# Substitutions in an antibody Fv against a PIN domain-containing protein

Target, a PIN domain-containing protein from the DPANN group: MYFFDTYAIIELMKKNPNYERFGDFKIVTSVMNIGELYNIILREKGKAEADNWFGNFNFELVEISPEVMIKSVYFRYLNKNKNISSTDSVGYTLALKHNLKFLTVDKQFEKMSNVEFVK

Starting Fv, with heavy (HC) and light (LC) chains each numbered sequentially: VH: EVKLEESGGGLVQPGGSMKLSCAASGFNFGIYWMDWVRQSPEKGLEWVAEIDHVLNGSAIHYAESVKGRFTVSRDDSKSSVYLQMNSLRAEDTGIYYCSGPRNRYWGQGTLVTVSA VL: QVVLTQSPGIMSASPGEKVTITCSASSSVDYMYWFQQKPGTSPKLWIYSTSYLASGVPARFRGSGSGTSYSLTISRMEAEDAATYYCQQKSPSSRTFGGGTKLEIK

Backbone model:
């Protein structure tokens, strides 16, 4: 079972062969990833297409509690020498909390525990 | 539960036309490509056409045997895929399935018979 | 376009026997997909991306191969495995199926 980061979802949508096997899983993610995904589609395709496309999309969302937020901030603090976004820090924290592997295209996570790095 | 249901098959004369429909439910239809695959005793399974989602440019691909005669389309608001078949030939006879996502799910098929 | 040749076209196996079905591609492909079909039913995805079993597929099934040579193996034939098996390749612009292998129980 996987927590999908935003770009993992995009690679699945682009039919990246390295992501084909992940299409058999529910797309588990967070509202922060939803916001990023919508923004990317909005910028590339415009509002009408983003709304139409997104209206047919059914994600399984995990909740971002204050505890998750605090832990993600501390994780980012411990890794301040890296360029890790808030969205990825929250996603990684959620993956750990829910015993999911963090599925990501970001090489910065490759050697971290509980990560499925696929480019 | 994922469901795919084909309809629109029947008997048609050579040179005729027919439109097949596939209604989908139970998955994120708008982020997956959909396929039409047909089956006959003579040829077994034969891929016919693919239609992708809008973020991949709504890319459409056809088997060589149907290019110029068949047109695939989709309506995301109805979670539906269509196959317009023109200039039908006897060799187009078979059971037509819609399939997706990633060929994980198949409908029950709809029979198309092209016979004089 | 890539032509897939399955061998054999028809075969029989006794319960417990090891079964191997081959799929040869006319040019190199990156992955092979396998479908099982029983009479009167729609095809089912059986093996994807060469070696991964689809959900619900018994562990006695195995997919392997690379380049132009791929196979589906059943370590111990069961009566329920009697079916027709099709290989498929997925290139960027086309999909092609093999001609199928009808596997019968003796």
């Amino acid at each position: 079972m996987y927590f999908f980061d935003t770009y993992a979802i995009i690679e699945l949508m682009k039919k990246n062969p390295n992501y084909e096997r992940f299409g058999d899983f529910k797309i588990v993610t967070s509202v922060m990833n939803i916001g990023e995904l919508y923004n990317i589609i909005l910028r590339e395709k415009g509002k009408a297409e983003a709304d139409n496309w997104f209206g047919n999309f059914n994600f399984e969302l995990v909740e971002i509690s204050p505890e998750v937020m605090i832990k993600s901030v501390y994780f980012r603090y411990l890794n301040k020498n890296k360029n890790i976004s808030s969205t990825d820090s929250v996603g990684y924290t959620l993956a750990l909390k829910h015993n999911l592997k963090f599925l990501t295209v970001d090489k910065q996570f490759e050697k971290m525990s509980n990560v499925e790095f696929v480019k | 539960e994922v469901k795919l249901e084909e309809s629109g098959g029947g008997l048609v004369q050579p040179g005729g036309s027919m439109k097949l429909s596939c209604a989908a439910s139970g998955f994120n239809f708008g982020i997956y490509w959909m396929d039409w695959v047909r089956q006959s005793p003579e040829k077994g399974l034969e891929w016919v056409a693919e239609i992708d989602h809008v973020l991949n440019g709504s890319a459409i691909h056809y088997a060589e045997s149907v290019k110029g005669r068949f047109t695939v389309s989709r309506d995301d608001s109805k979670s539906s895929v269509y196959l317009q078949m023109n200039s039908l030939r006897a060799e187009d006879t078979g059971i037509y399935y819609c399939s997706g996502p990633r060929n994980r799910y198949w409908g029950q098929g709809t029979l198309v018979t092209v016979s004089a | 376009q890539v032509v897939l040749t399955q061998s054999p076209g028809i075969m029989s196996a006794s319960p417990g026997e090891k079964v191997t079905i081959t799929c040869s591609a006319s040019s190199s492909v990156d992955y092979m997909y396998w479908f099982q079909q029983k009479p009167g039913t729609s095809p089912k995805l059986w093996i994807y991306s060469t070696s991964y079993l689809a959900s619900g597929v018994p562990a006695r099934f195995r997919g392997s191969g690379s380049g132009t040579s791929y196979s589906l193996t059943i370590s111990r034939m069961e009566a329920e495995d009697a079916a027709t098996y099709y290989c498929q390749q997925k290139s960027p612009s086309s999909r092609t199926f093999g001609g199928g292998t009808k596997l019968e129980i003796k």

All structures and outcomes here are computed predictions, and none has been measured.

## HC H53N and N103G

The mutant carrying HC H53N and N103G comes out ahead of the starting Fv in the prediction and becomes the current lead. The start has no reliable binding pose to compare with. Now HC N53, in CDR-H2, rests against target M13 and hydrogen-bonds to its backbone, while HC G103, in CDR-H3, makes no lasting contact. The amide may anchor its loop, but either substitution could be responsible.

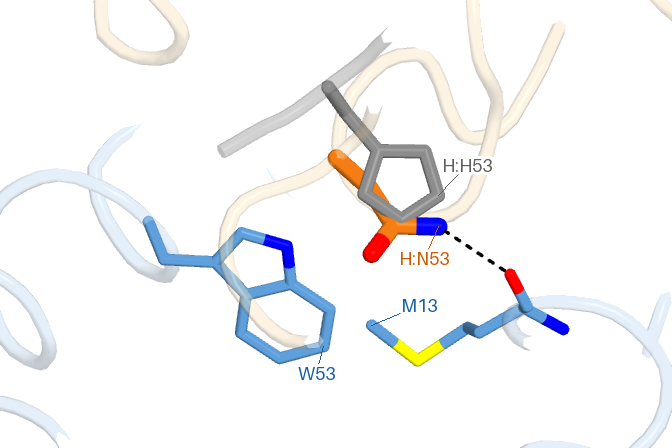
HC H53N near target M13 and W53, with the old side chain gray, the new one orange and target residues blue. Here and below, any dashes link polar atoms that lie close in one sampled model; only those that persist from model to model count as bonds in the text.

## HC D52W and LC Y33N

With HC D52W and LC Y33N, the design comes out behind in the prediction. In the current lead, HC D52 forms a salt bridge with target K15, and LC Y33, in CDR-L1, lies against target E20 and hydrogen-bonds to it. The mutant has no dependable pose. Losing the charge pair or the tyrosine's reach could explain this.

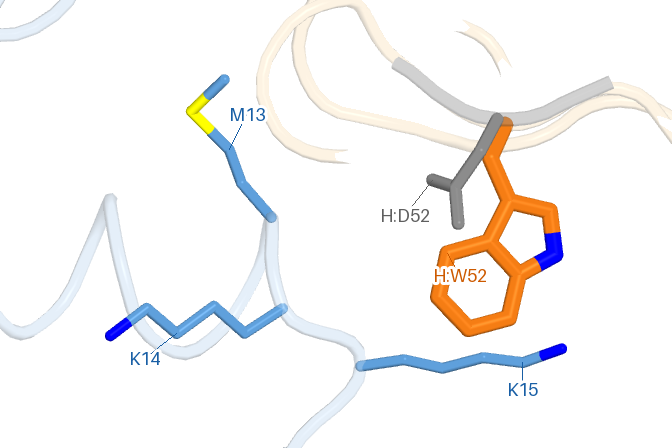
HC D52W beside target M13, K14 and K15.

## HC L55Y and G57Y

Two CDR-H2 substitutions, HC L55Y and G57Y, come out about level with the current lead and are not kept. HC Y55 retains the leucine's contacts with target I10, M13 and K14 and adds I40. HC Y57 hydrogen-bonds to target E44 and leans on K45, which the glycine only grazed. HC V54 also gains target K45, while HC I31 loses target W53. A wider footprint need not improve the prediction.

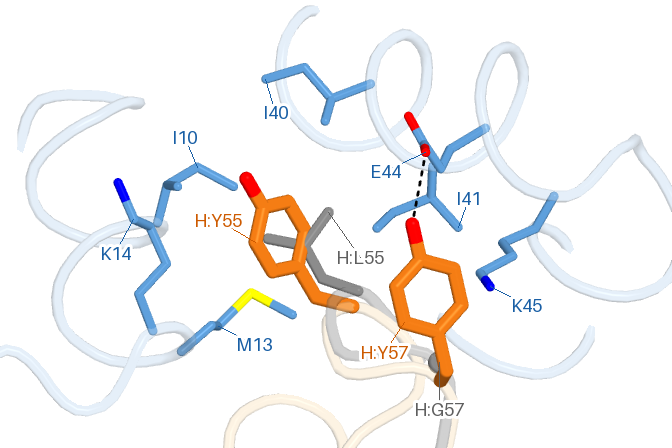
HC L55Y and G57Y among target I10, M13, K14, I40, E44 and K45.

## HC D52E and R102N

Combining HC D52E with R102N leaves the prediction essentially unchanged, and the current lead stays. The longer HC E52 still pairs with target K15. At HC 102, the arginine's packing and salt bridge with target E20 give way to a hydrogen bond, and HC R104 stops resting on target D24. The charge at HC 102 appears dispensable.

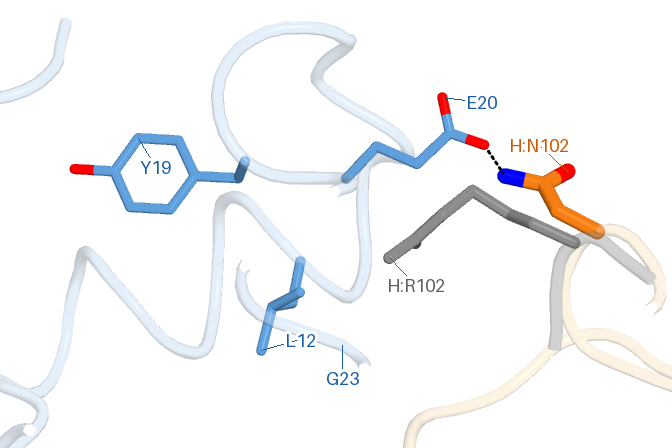
HC R102N near target L12, E20 and G23.

## HC I31W and D52E

The HC I31W and D52E mutant comes out far behind in the prediction. HC I31, in CDR-H1, had nestled against target M13 and W53, and HC D52 had paired with target K15, but now no reliable pose emerges. Since HC E52 was tolerated in the previous mutant, crowding by the tryptophan is the likelier cause.

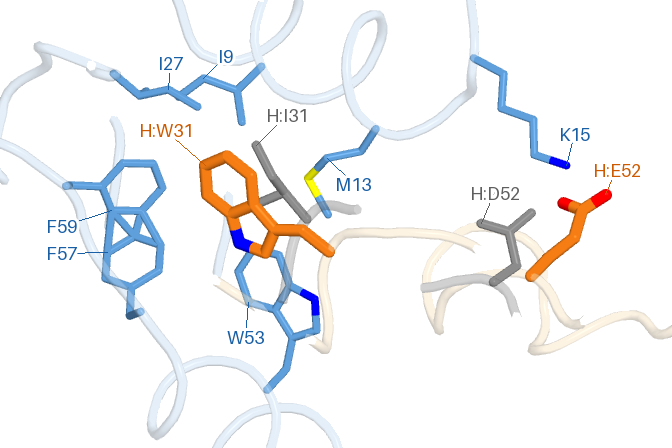
HC I31W and D52E with target M13, K15, I27, W53 and F59.

## HC I31V and R102F

HC I31V and R102F together come out ahead in the prediction, and both enter the current lead. Though smaller than isoleucine, HC V31 keeps target M13 and W53 and adds I27 and F59, suggesting a better seat in this hydrophobic patch. HC F102 gives up the salt bridge with target E20 but lies across L12, E20 and G23, while HC R104 loses its packing against target E20. Either improved fit could account for the gain.

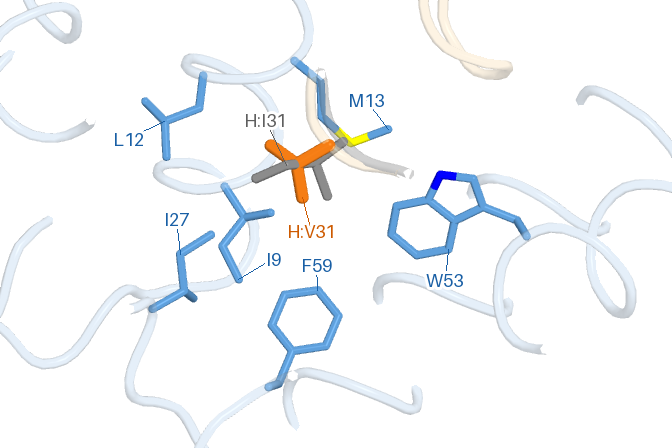
HC I31V amid target L12, M13, I27, W53 and F59.

## HC G30F and D52E

Pairing HC G30F with D52E puts the design far behind in the prediction. In the current lead, the backbone of HC G30 hydrogen-bonds to target W53 and HC D52 pairs with target K15. The mutant yields no trustworthy pose. A ring may obstruct the close approach that glycine allows, although its effect is not isolated.

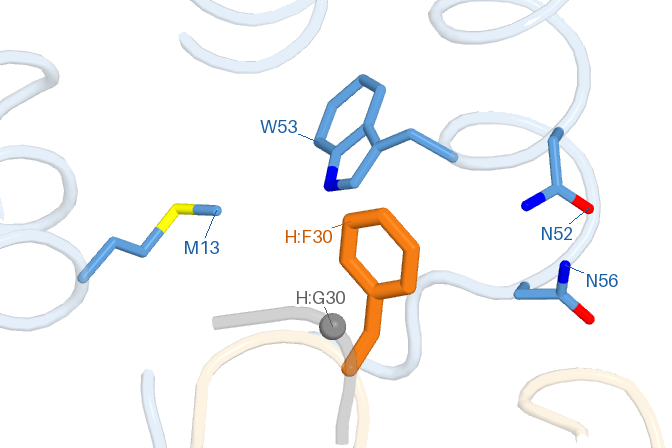
HC G30F near target M13, N52, W53 and N56.

## HC N28A

On its own, HC N28A comes out ahead in the prediction and is carried forward. The CDR-H1 asparagine touched target I27 and F59 and hydrogen-bonded to the backbone of target N58. Alanine keeps only the F59 contact, and HC V31 loses target W53. These losses do not explain the gain, though a methyl group may suit the aromatic neighbor better than an amide.

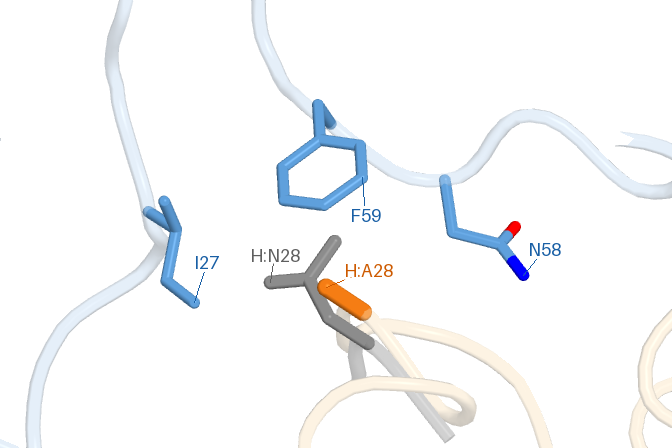
HC N28A beside target I27, N58 and F59.

## HC R104K

The CDR-H3 substitution HC R104K comes out behind the current lead. Like arginine, lysine hydrogen-bonds to the backbone of target E20, rests on G23 and D24, and forms a salt bridge with D24. The losses lie elsewhere, between HC V54 and target K45 and between HC S77 and target G55. The local contacts offer no explanation, but positive charge alone seems insufficient.

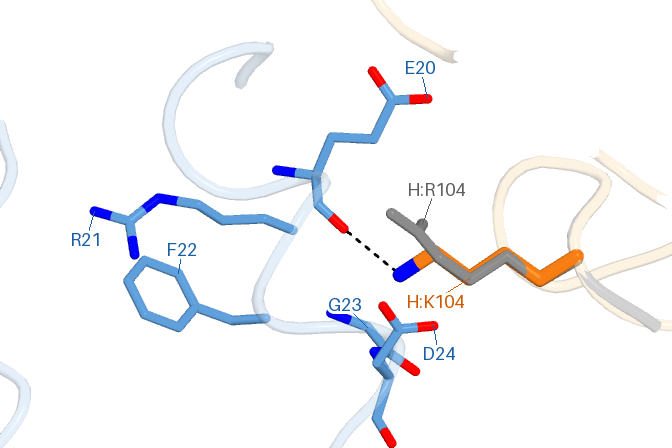
HC R104K alongside target E20, G23 and D24.

## HC S58Y

With HC S58Y, the mutant comes out ahead in the prediction and takes over as the current lead. The serine has no stable contact with the target, and the tyrosine only brushes target E49 and W53. So little contact hardly explains the result. The ring may instead help shape CDR-H2.

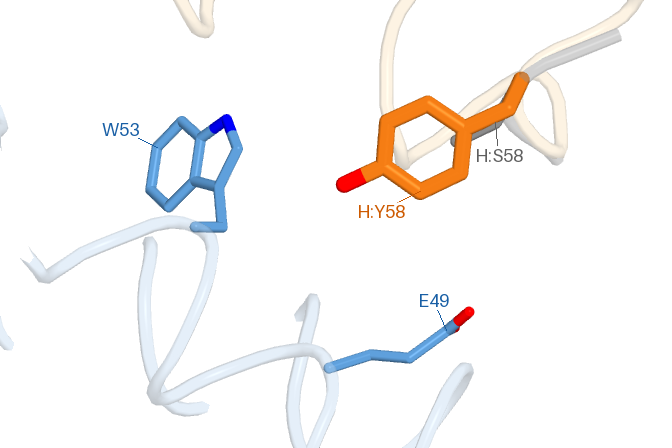
HC S58Y near target E49 and W53.

## HC W33Q and Y105N

HC W33Q with Y105N comes out ahead in the prediction, and both are kept. The CDR-H1 tryptophan lay against target K15, whereas glutamine hydrogen-bonds to it. HC F102 now touches that lysine too, and HC E50 loses its salt bridge to it. HC N105 gives up the tyrosine's faint contact with target G23. An amide is a natural partner for lysine, but the two effects cannot be separated.

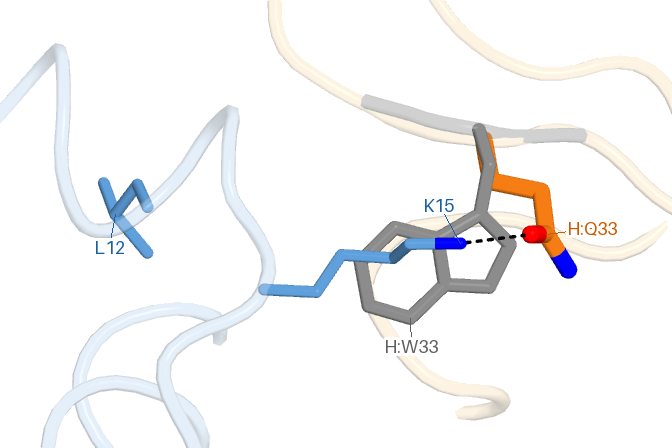
HC W33Q with target L12 and K15.

## HC G26H

The prediction for HC G26H is about even with the current lead, so glycine stays. Glycine skims target K26 and N58, and histidine skims only K26. This CDR-H1 position seems too peripheral to matter much.

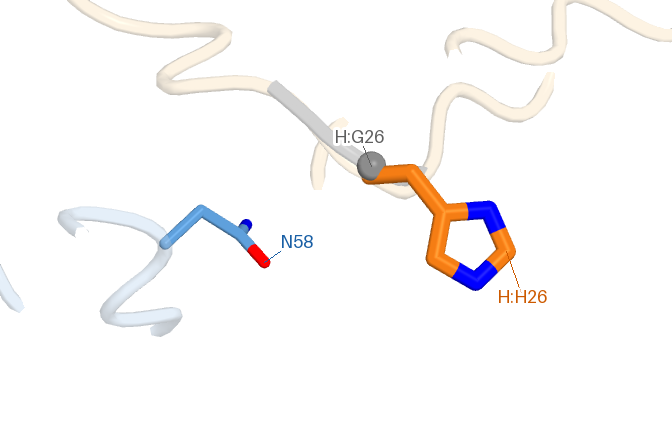
HC G26H near target N58.

## HC Q33W and LC P92D

The mutant with HC Q33W and LC P92D comes out behind in the prediction. Packing again replaces the hydrogen bond to target K15, and the HC E50 salt bridge returns. HC F102 loses target K15, and HC V31 loses target L12. LC 92, in CDR-L3, has no lasting target contact in either form, but removing its proline could alter the loop, so the cause is uncertain.

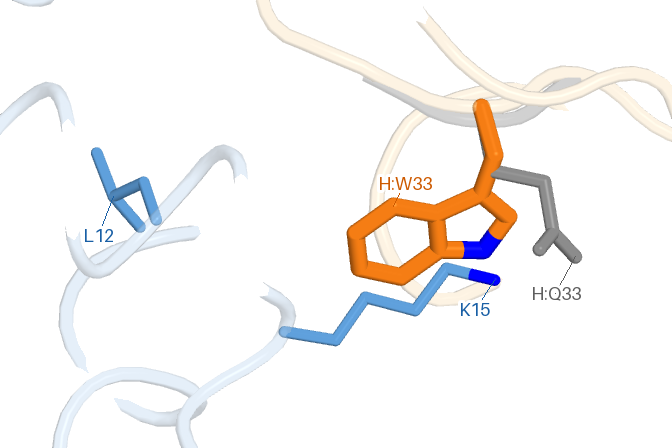
HC Q33W with target L12 and K15.

## HC V54Y and R104Q

Together, HC V54Y and R104Q come out far behind the current lead. HC Y54 extends beyond the valine's partners, target I41 and W53, to K45 and E49. HC Q104 hydrogen-bonds to the backbone of target E20 and D24 but loses the D24 salt bridge and the R21 contact. In the framework, HC S77 loses its hydrogen bonds to target N52, and HC D76 trades target W53 for N56. Added bulk, lost charge or both may be shifting the pose.

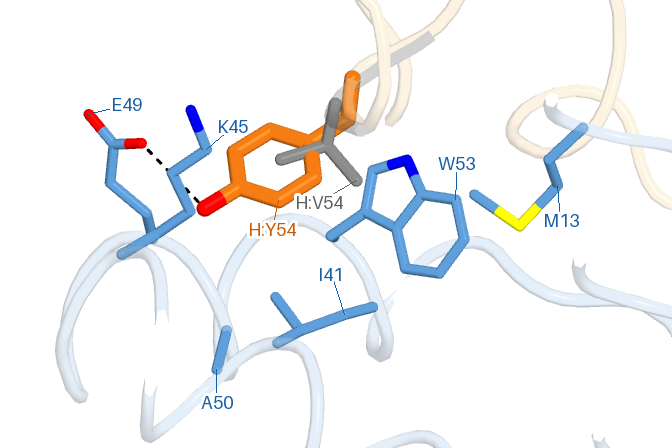
HC V54Y among target I41, K45, E49 and W53.

## HC Q33W and P101V

HC Q33W and P101V come out roughly level in the prediction and are set aside. Tryptophan again swaps the hydrogen bond to target K15 for packing, with HC E50 regaining that lysine and HC F102 losing it. HC V101 settles against target G23, which proline only grazed, and LC K90 gains a salt bridge with target E20. Either these gains compensate, or glutamine's advantage at HC 33 is small.

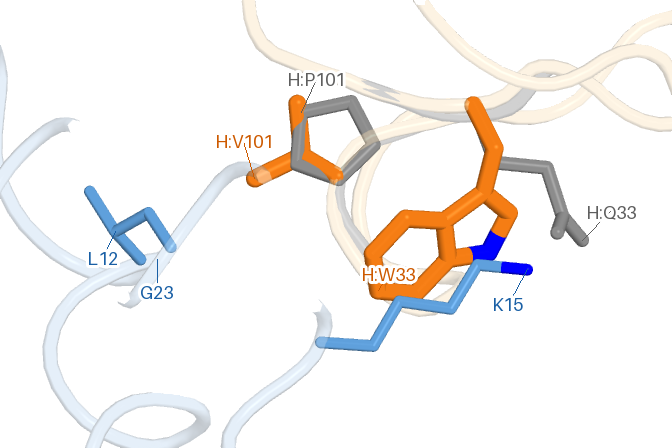
HC Q33W and P101V near target L12, K15 and G23.

## HC V54F

By itself, HC V54F comes out far behind in the prediction. The ring keeps target I41 and W53 and adds E49, but HC S77 loses both its hydrogen bonds and its packing with target N52. The similar loss with tyrosine suggests that an aromatic ring here pries the framework away from the target helix.

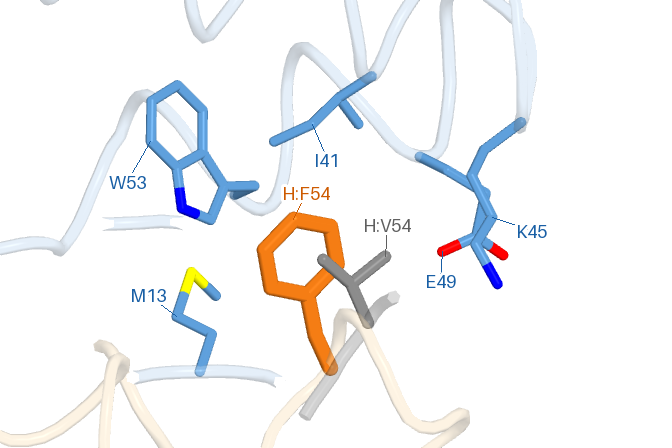
HC V54F among target I41, E49 and W53.

## HC A28D and G30K

Introducing HC A28D and G30K leaves the design far behind in the prediction. HC D28 adds a salt bridge with target K26 and a hydrogen bond to the backbone of I27. HC K30 keeps glycine's backbone bond and gains further contacts with target W53 and N56. Despite these and other gains, HC S77 again parts from target N52. Larger, charged side chains in CDR-H1 may displace that framework contact.

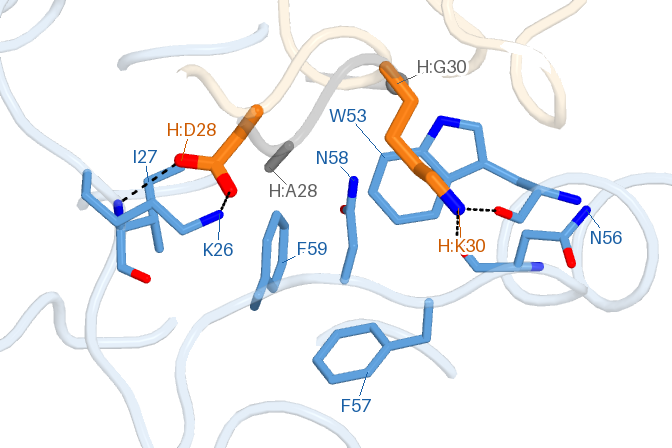
HC A28D and G30K near target K26, I27, W53, N56 and F59.

## What the predictions favor against this target

The best design overall carries HC N28A, I31V, W33Q, H53N, S58Y, R102F, N103G and Y105N. It comes out far ahead of the start, with a confidently predicted interface.

Final sequence: VH: EVKLEESGGGLVQPGGSMKLSCAASGFAFGVYQMDWVRQSPEKGLEWVAEIDNVLNGYAIHYAESVKGRFTVSRDDSKSSVYLQMNSLRAEDTGIYYCSGPFGRNWGQGTLVTVSA VL: QVVLTQSPGIMSASPGEKVTITCSASSSVDYMYWFQQKPGTSPKLWIYSTSYLASGVPARFRGSGSGTSYSLTISRMEAEDAATYYCQQKSPSSRTFGGGTKLEIK

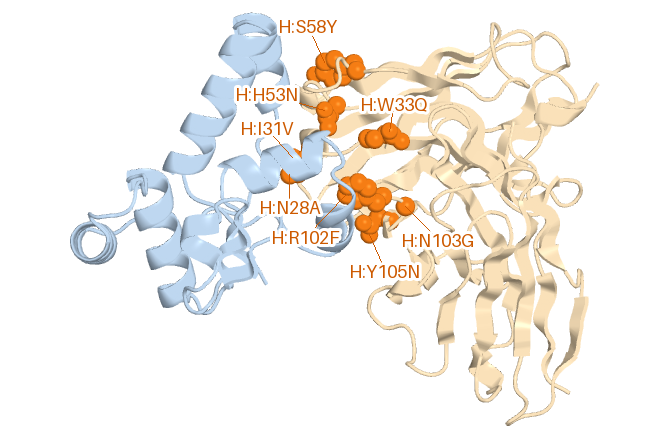
The whole final complex, with the target pale blue, the binder pale orange and side chains that differ from the start as orange spheres.

The predictions favor compact side chains against the hydrophobic surface formed by target L12, M13, I27, I41, W53 and F59. That means alanine at HC 28, glycine at HC 30 and valine at HC 31 and 54, with HC L55 covering target I10 and M13.

Around this patch, they favor well-placed polar partners. HC N53 and N56 hydrogen-bond to the backbone of target M13, and an acid at HC 52 pairs with target K15, joined by HC Q33, whose own contribution is uncertain. HC F102 spans target L12, K15, E20 and G23, and LC Y33 hydrogen-bonds to target E20. Arginine is preferred at HC 104, opposite target D24, and tyrosine at HC 58 helps for unclear reasons.

The predictions argue against aromatic rings at HC 54 and, less conclusively, against bulk at HC 30, 31 and 52 or charges at HC 28 and 30. They favor preserving the framework contact between HC S77 and target N52, since mutants that break it come out far behind even when they add contacts elsewhere.